# Tuning a minibinder against bacterial chromate reductase

The target, chromate reductase: MAPVLGVIVGSVRAGRVGPKVARWFVRHAEADGRFDVRVLDLADVVLPLDLSGGDGPDAVAAWAGECDAFVLVTPEYNHGYPASLKLALDSVKHEWRGKPVGFVSYGGMAGGVRAVEQLRQVVAELHMVSVRDAVSFVRVKRAFDADGATPDEVAPDAADRMLGQLATWAGR

The starting minibinder, 63 residues long: MPEMTPEEREIYRRYQRVLDDADRELDKYDEDSPEGEAAWADFYAARRDAYRYEQEVADRRAR

The predicted pose of the binder on its target:
Amino acid sequence: MAPVLGVIVGSVRAGRVGPKVARWFVRHAEADGRFDVRVLDLADVVLPLDLSGGDGPDAVAAWAGECDAFVLVTPEYNHGYPASLKLALDSVKHEWRGKPVGFVSYGGMAGGVRAVEQLRQVVAELHMVSVRDAVSFVRVKRAFDADGATPDEVAPDAADRMLGQLATWAGR
Amino acid sequence: MPEMTPEEREIYRRYQRVLDDADRELDKYDEDSPEGEAAWADFYAARRDAYRYEQEVADRRAR
């Protein structure tokens, strides 16, 4: 059976680009075929800020428990990652442990890489293993055509490298 | 970012300068114009080239 890759859409604001970036990556990962891909869009869940638990955190925990590896799809907000993504990571205690994680980031010229570097610290504390290669979309507002394709040759190559690293850790 | 020798760092800086120049060129033109489309092609080529060099250096360090 193929390992399960959980793709988290980290942004929740209105007009966000995250779903478009996630769709590109999910299409690539499905065509690659190494993973059964499952998406969690954080805009679809309610997570209490006080970490009191409930249906939302329970749903995220159940979803994460089914995954063998993760990809966090994230913009860079104010040199960091979105608060919604931190809240999701904080809302689940056990289901991250021992699993590899990769990143698909986006933004302006920096492509969201500062958010990713901060997330590497967070996921290390959750006992995840962040893989070295990551996907980054620079100038993301212009990165995709109407069909969701990109002329950026870096993105598919980086995605292939990242998926390979995730698969290695998931198959250990 | 892989650890770089002084020579590798100089080569990396040259790739980054080409990429920075291509990025500035994007701002000169309407993205829908022929000049804008050519500038985007140059930008993506420069981005690819810088990325490939960075991967070459990373591969050397992994040995």

The target site consists largely of loop residues, including M109, V138, R139, R142, P151 and D152, beside a helix carrying E153, V154 and D157. The binder meets it with two helices and their connecting loop. Throughout, residues numbered above 100 belong to the target, and all others to the binder.

Every structure and binding outcome here is a computational estimate, with no measurement behind it. Each mutant is built from and compared with the working design, the best one so far.

## 1. Y44W

What does a larger ring do at position 44 of helix 2?

Result: Y44W leaves predicted binding about the same and is not kept. Tryptophan rests against target P151 and D152, as tyrosine does, and also reaches A143, while binder F43 picks up R139. The extra contact brings no clear benefit.

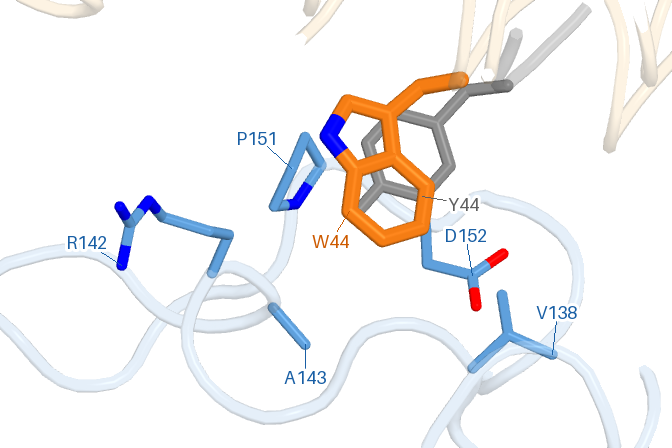
Y44W with the old side chain in gray, the new one in orange, and target V138, R142, A143, P151 and D152 in blue. The close-ups each come from a single predicted structure, whose polar contacts are dashed; only those that persist from model to model count as bonds in the text.

## 2. R47H

How does histidine compare with arginine at position 47 of helix 2?

Result: R47H is a poorer predicted binder, so arginine stays. Arginine hydrogen-bonds to the target's S136 backbone, forms a salt bridge with D152 and lies against V138 and V154. Histidine retains only the V154 contact, probably because it is shorter and mostly uncharged.

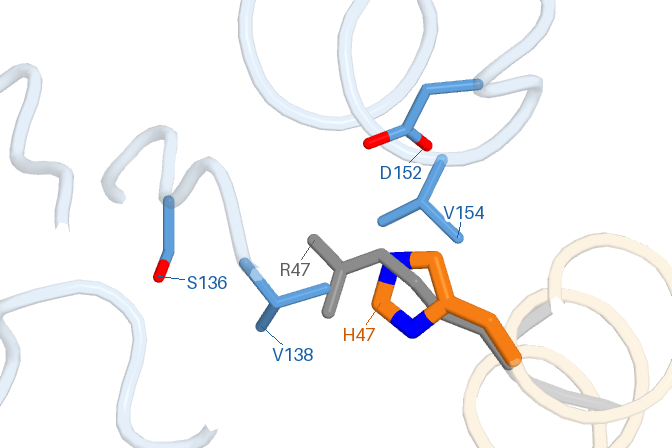
R47H beside target S136, V138, D152 and V154.

## 3. F43E

What happens when F43 on helix 2 becomes glutamate?

Result: F43E is strongly disfavored by the calculation and is discarded. Phenylalanine sits against the target's nonpolar M109 and V138. The mutant cannot be placed reliably, so its contacts are unknown, but burying a charge on that patch would plausibly be costly.

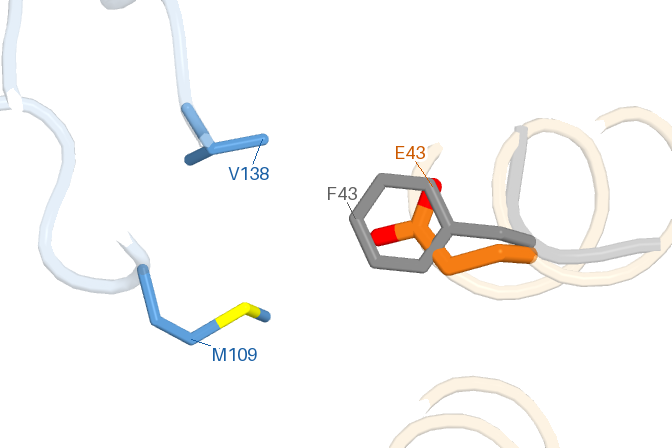
F43E overlaid on the working design's pose, with target M109 and V138.

## 4. L19I, Y44F and R52W

What follows from branching position 19 differently, removing a hydroxyl at 44 and putting a ring at 52?

Result: The L19I, Y44F and R52W mutant is expected to be a weaker binder and is dropped. I19 only grazes target M109, which leucine contacts, and W52 gives up arginine's salt bridge to E153. F44 still meets P151 and D152, but binder R47 loses its S136 hydrogen bond and its packing against D152 and V154. No single substitution can be blamed.

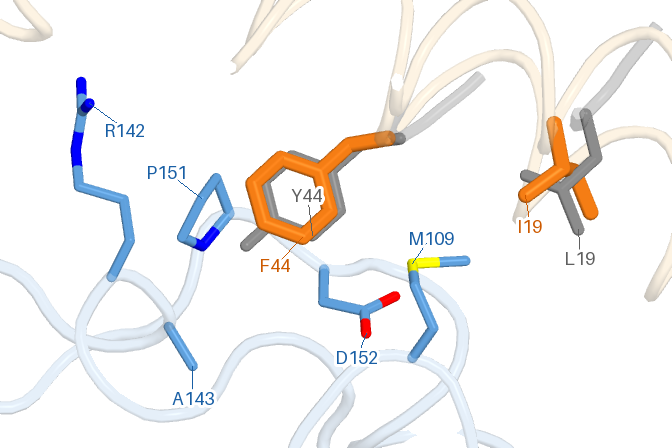
Y44F and L19I with target M109, R142, A143, P151 and D152.

## 5. E31L

Does the charge at position 31 in the binder's loop matter?

Result: The calculation is essentially indifferent to E31L, and glutamate stays. Leucine leans on target R142 in place of the salt bridge. Neighboring binder D32 now pairs with R142, which may compensate.

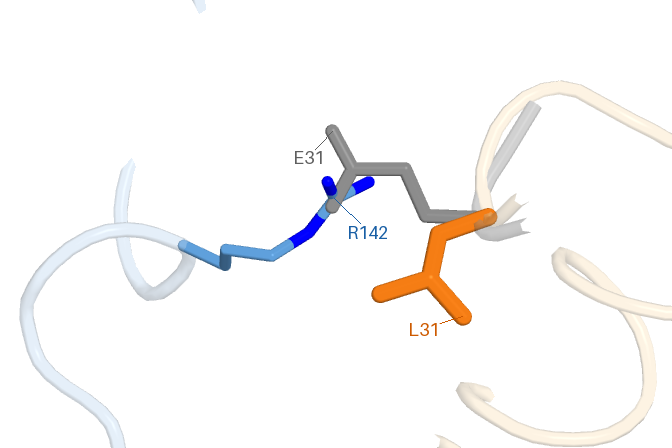
E31L next to target R142.

## 6. R47K

How does a different positive side chain fare at position 47?

Result: R47K is disfavored by the calculation and is not adopted. Lysine preserves the links to target S136, D152 and V154 but misses V138. Elsewhere, binder Q55 gains a hydrogen bond to R161, and E31 loses its salt bridge to R142. Arginine's broad, flat tip may supply a fit that charge alone cannot.

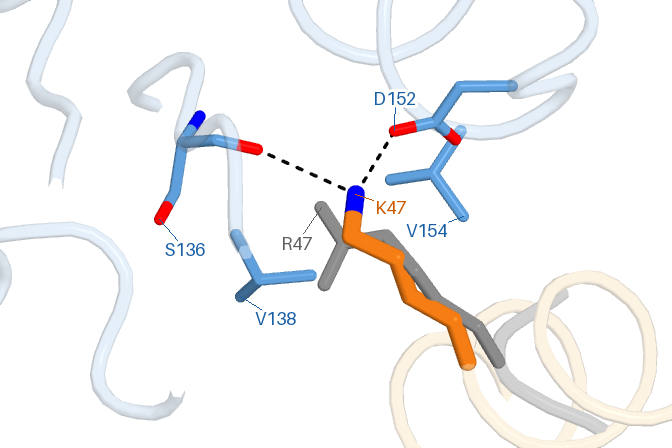
R47K among target S136, V138, D152 and V154.

## 7. E31D, R47K and Q55H

What if that lysine comes with a shorter acid at 31 and histidine at 55?

Result: E31D, R47K and Q55H give a poorer predicted binder, leaving the working design unchanged. D31 maintains the salt bridge to target R142. On helix 2, where Q55 only brushes R161, H55 lies against it and hydrogen-bonds to D133. K47 again misses V138 and is a likely contributor, given its result alone.

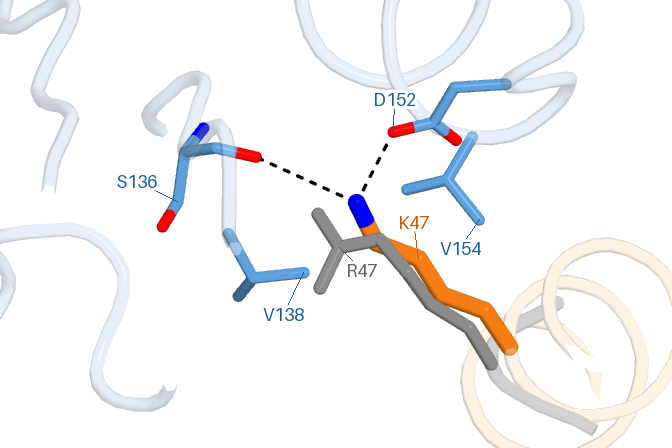
The R47K substitution of this mutant, with target S136, V138, D152 and V154.

## 8. L19Y

How does an aromatic side chain behave at position 19 of helix 1?

Result: L19Y is favored by the calculation and enters the working design. Like leucine, tyrosine contacts target M109, and binder Q55 now settles against R161. Aromatic rings often pair well with methionine sulfur, which may explain the gain.

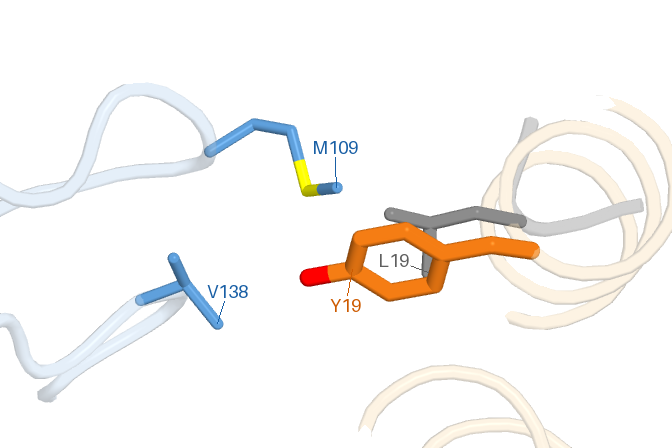
L19Y near target M109 and V138.

## 9. R48M

What is the effect of a long, neutral side chain at position 48 of helix 2?

Result: R48M is expected to be a much weaker binder and is rejected. Arginine lies along target E153 and forms a salt bridge with it, which methionine cannot do. That pairing may help position the helix, although the mutant yields no dependable bound structure to inspect.

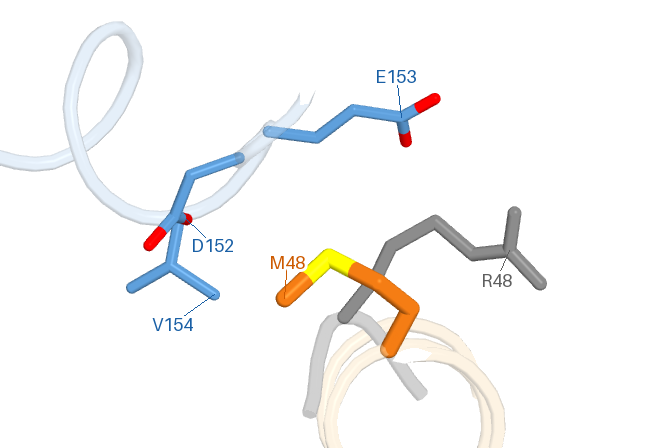
R48M with target D152, E153 and V154.

## 10. D27W

What happens when D27 on helix 1 becomes tryptophan?

Result: D27W is a far poorer predicted binder, so aspartate remains. The salt bridge to target R139 disappears, tryptophan finds no lasting contact, and binder L26 also loses touch with R139. This arginine appears to need an acidic partner here.

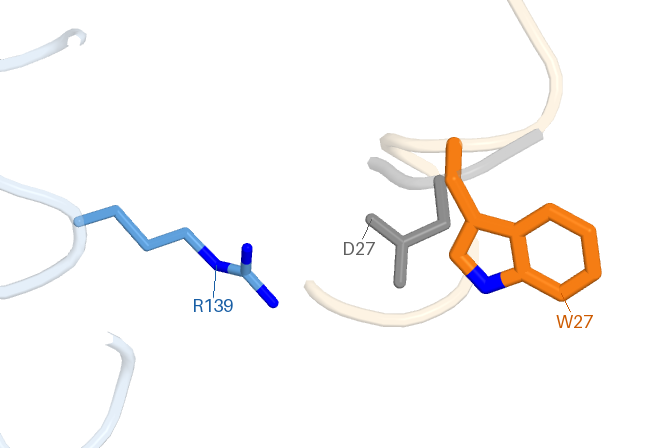
D27W beside target R139.

## 11. W40I, Y44W and Q55W

What comes of redistributing aromatic bulk along helix 2?

Result: With W40I, Y44W and Q55W, predicted binding is about level, and none is carried forward. I40 retains tryptophan's contact with target R142 but not R139, while W44 adds V138 and A143. W55 rests on R161 without glutamine's hydrogen bond. Binder F43 gains contact with R139 and Y51 hydrogen-bonds to R161, but R48 loses its salt bridge to E153. Gains and losses may cancel.

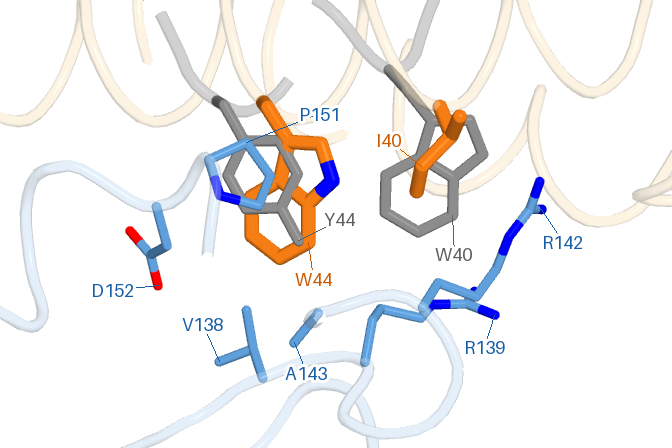
Y44W and W40I with target V138, R139, R142, A143, P151 and D152.

## 12. D23M

How does methionine compare with aspartate at position 23 of helix 1?

Result: The calculation disfavors D23M, and it is set aside. Methionine still touches target M109 but forfeits the salt bridge to R139. Binder Y19 and F43 lose M109, and E31 loses its pairing with R142. New backbone hydrogen bonds from L26 and Y29 to R139, and a D27 contact with M109, apparently do not make up the difference.

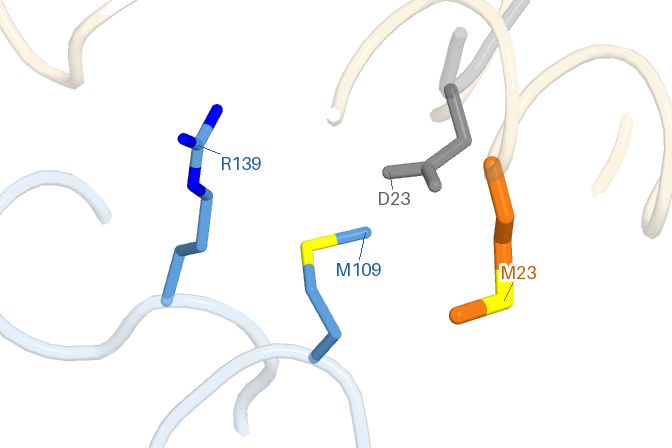
D23M with target M109 and R139.

## 13. Q55M

What does exchanging an amide for a thioether do at position 55?

Result: Q55M is expected to be a stronger binder and joins L19Y in the working design. Methionine stays against target R161 without glutamine's hydrogen bond. Binder Y51 trades its hydrogen bond to D157 for contact with A158, and R52 gains a salt bridge to D157. The benefit may lie partly in these neighboring adjustments.

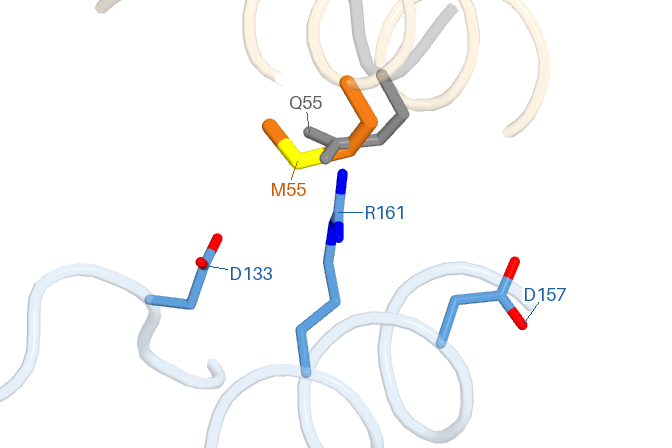
Q55M near target D133, D157 and R161.

## 14. L26V, E37K and Y51W

How do a smaller residue at 26, a reversed charge at 37 and a larger ring at 51 combine?

Result: L26V, E37K and Y51W make a better predicted binder, and all are kept. On helix 2, W51 retains tyrosine's contacts with target V154 and A158 and extends to D157 and R161. V26 largely withdraws from R139, which gains a backbone hydrogen bond with binder D23 and contact with F43. Position 37 has no persistent target contact before or after. The broader ring is a plausible cause, but it is not tested alone.

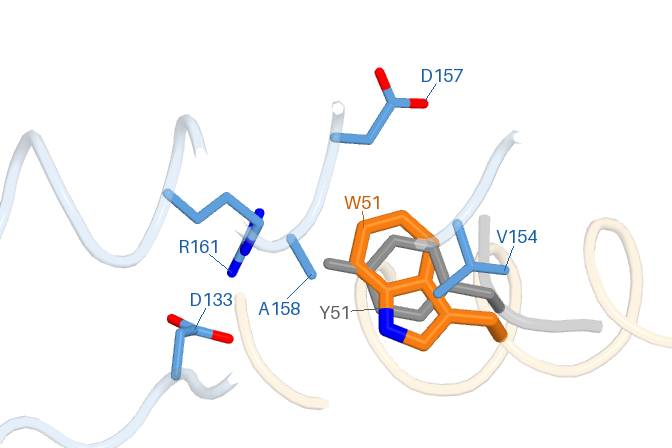
Y51W with target D133, V154, D157, A158 and R161.

## 15. M55L

Does the shape of the nonpolar side chain at 55 matter?

Result: M55L is expected to be a weaker binder, so methionine stays. Leucine also touches target R161, but binder W51 loses D157 and R161, and D59 loses its salt bridge to R161. The shorter, branched side chain may accommodate these neighbors less well.

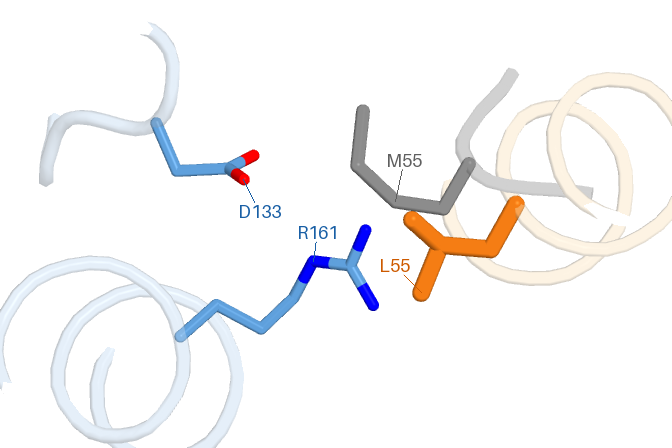
M55L beside target D133 and R161.

## 16. D23F, W40E and M55Y

What happens with rings at 23 and 55 and an acid at 40?

Result: Together, D23F, W40E and M55Y are heavily disfavored by the calculation and are not kept. F23 touches target M109 and R139 but lacks aspartate's salt bridge and backbone hydrogen bond. E40 pairs with R139, giving up tryptophan's packing against R139 and R142. Y55 adds a hydrogen bond to R161, whose salt bridge with binder D59 disappears. Losing D23 probably contributes, as D23M suggests, but the effects cannot be separated.

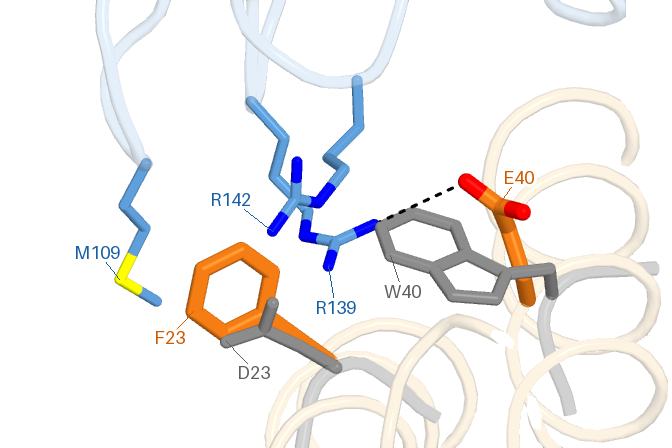
D23F and W40E with target M109, R139 and R142.

## The final design

Mutant 14 is the best overall: MPEMTPEEREIYRRYQRVYDDADREVDKYDEDSPEGKAAWADFYAARRDAWRYEMEVADRRAR

It carries L19Y, L26V, E37K, Y51W and Q55M. It is a far better predicted binder than the starting design, and its interface is modelled with confidence.

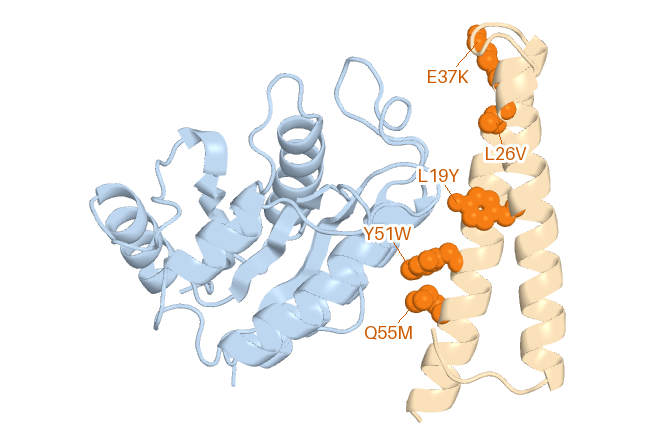
The final complex, with the target in pale blue, the binder in pale orange and the side chains that differ from the start as orange spheres.

## What this target wants from a binder

Around target M109 and V138, the predictions favor aromatic side chains, with tyrosine at binder position 19 and phenylalanine at 43. Beside them, they favor aspartates at 23 and 27 to pair with R139.

Facing the acidic D152 and E153, they favor arginines at 47 and 48, and even lysine falls short at 47. Along the target helix, they favor flexible methionine at 55 against R161, with R52 and D59 supplying salt bridges nearby. Tryptophan at 51 covers this helix broadly, though its support comes only from a combined mutant.

Positions 31 and 44 tolerate leucine and tryptophan, respectively, without predicted gain. The changes to avoid are an acid at 43, branched leucine at 55, replacement of R47, and nonpolar residues in place of the charges at 23, 27 and 48.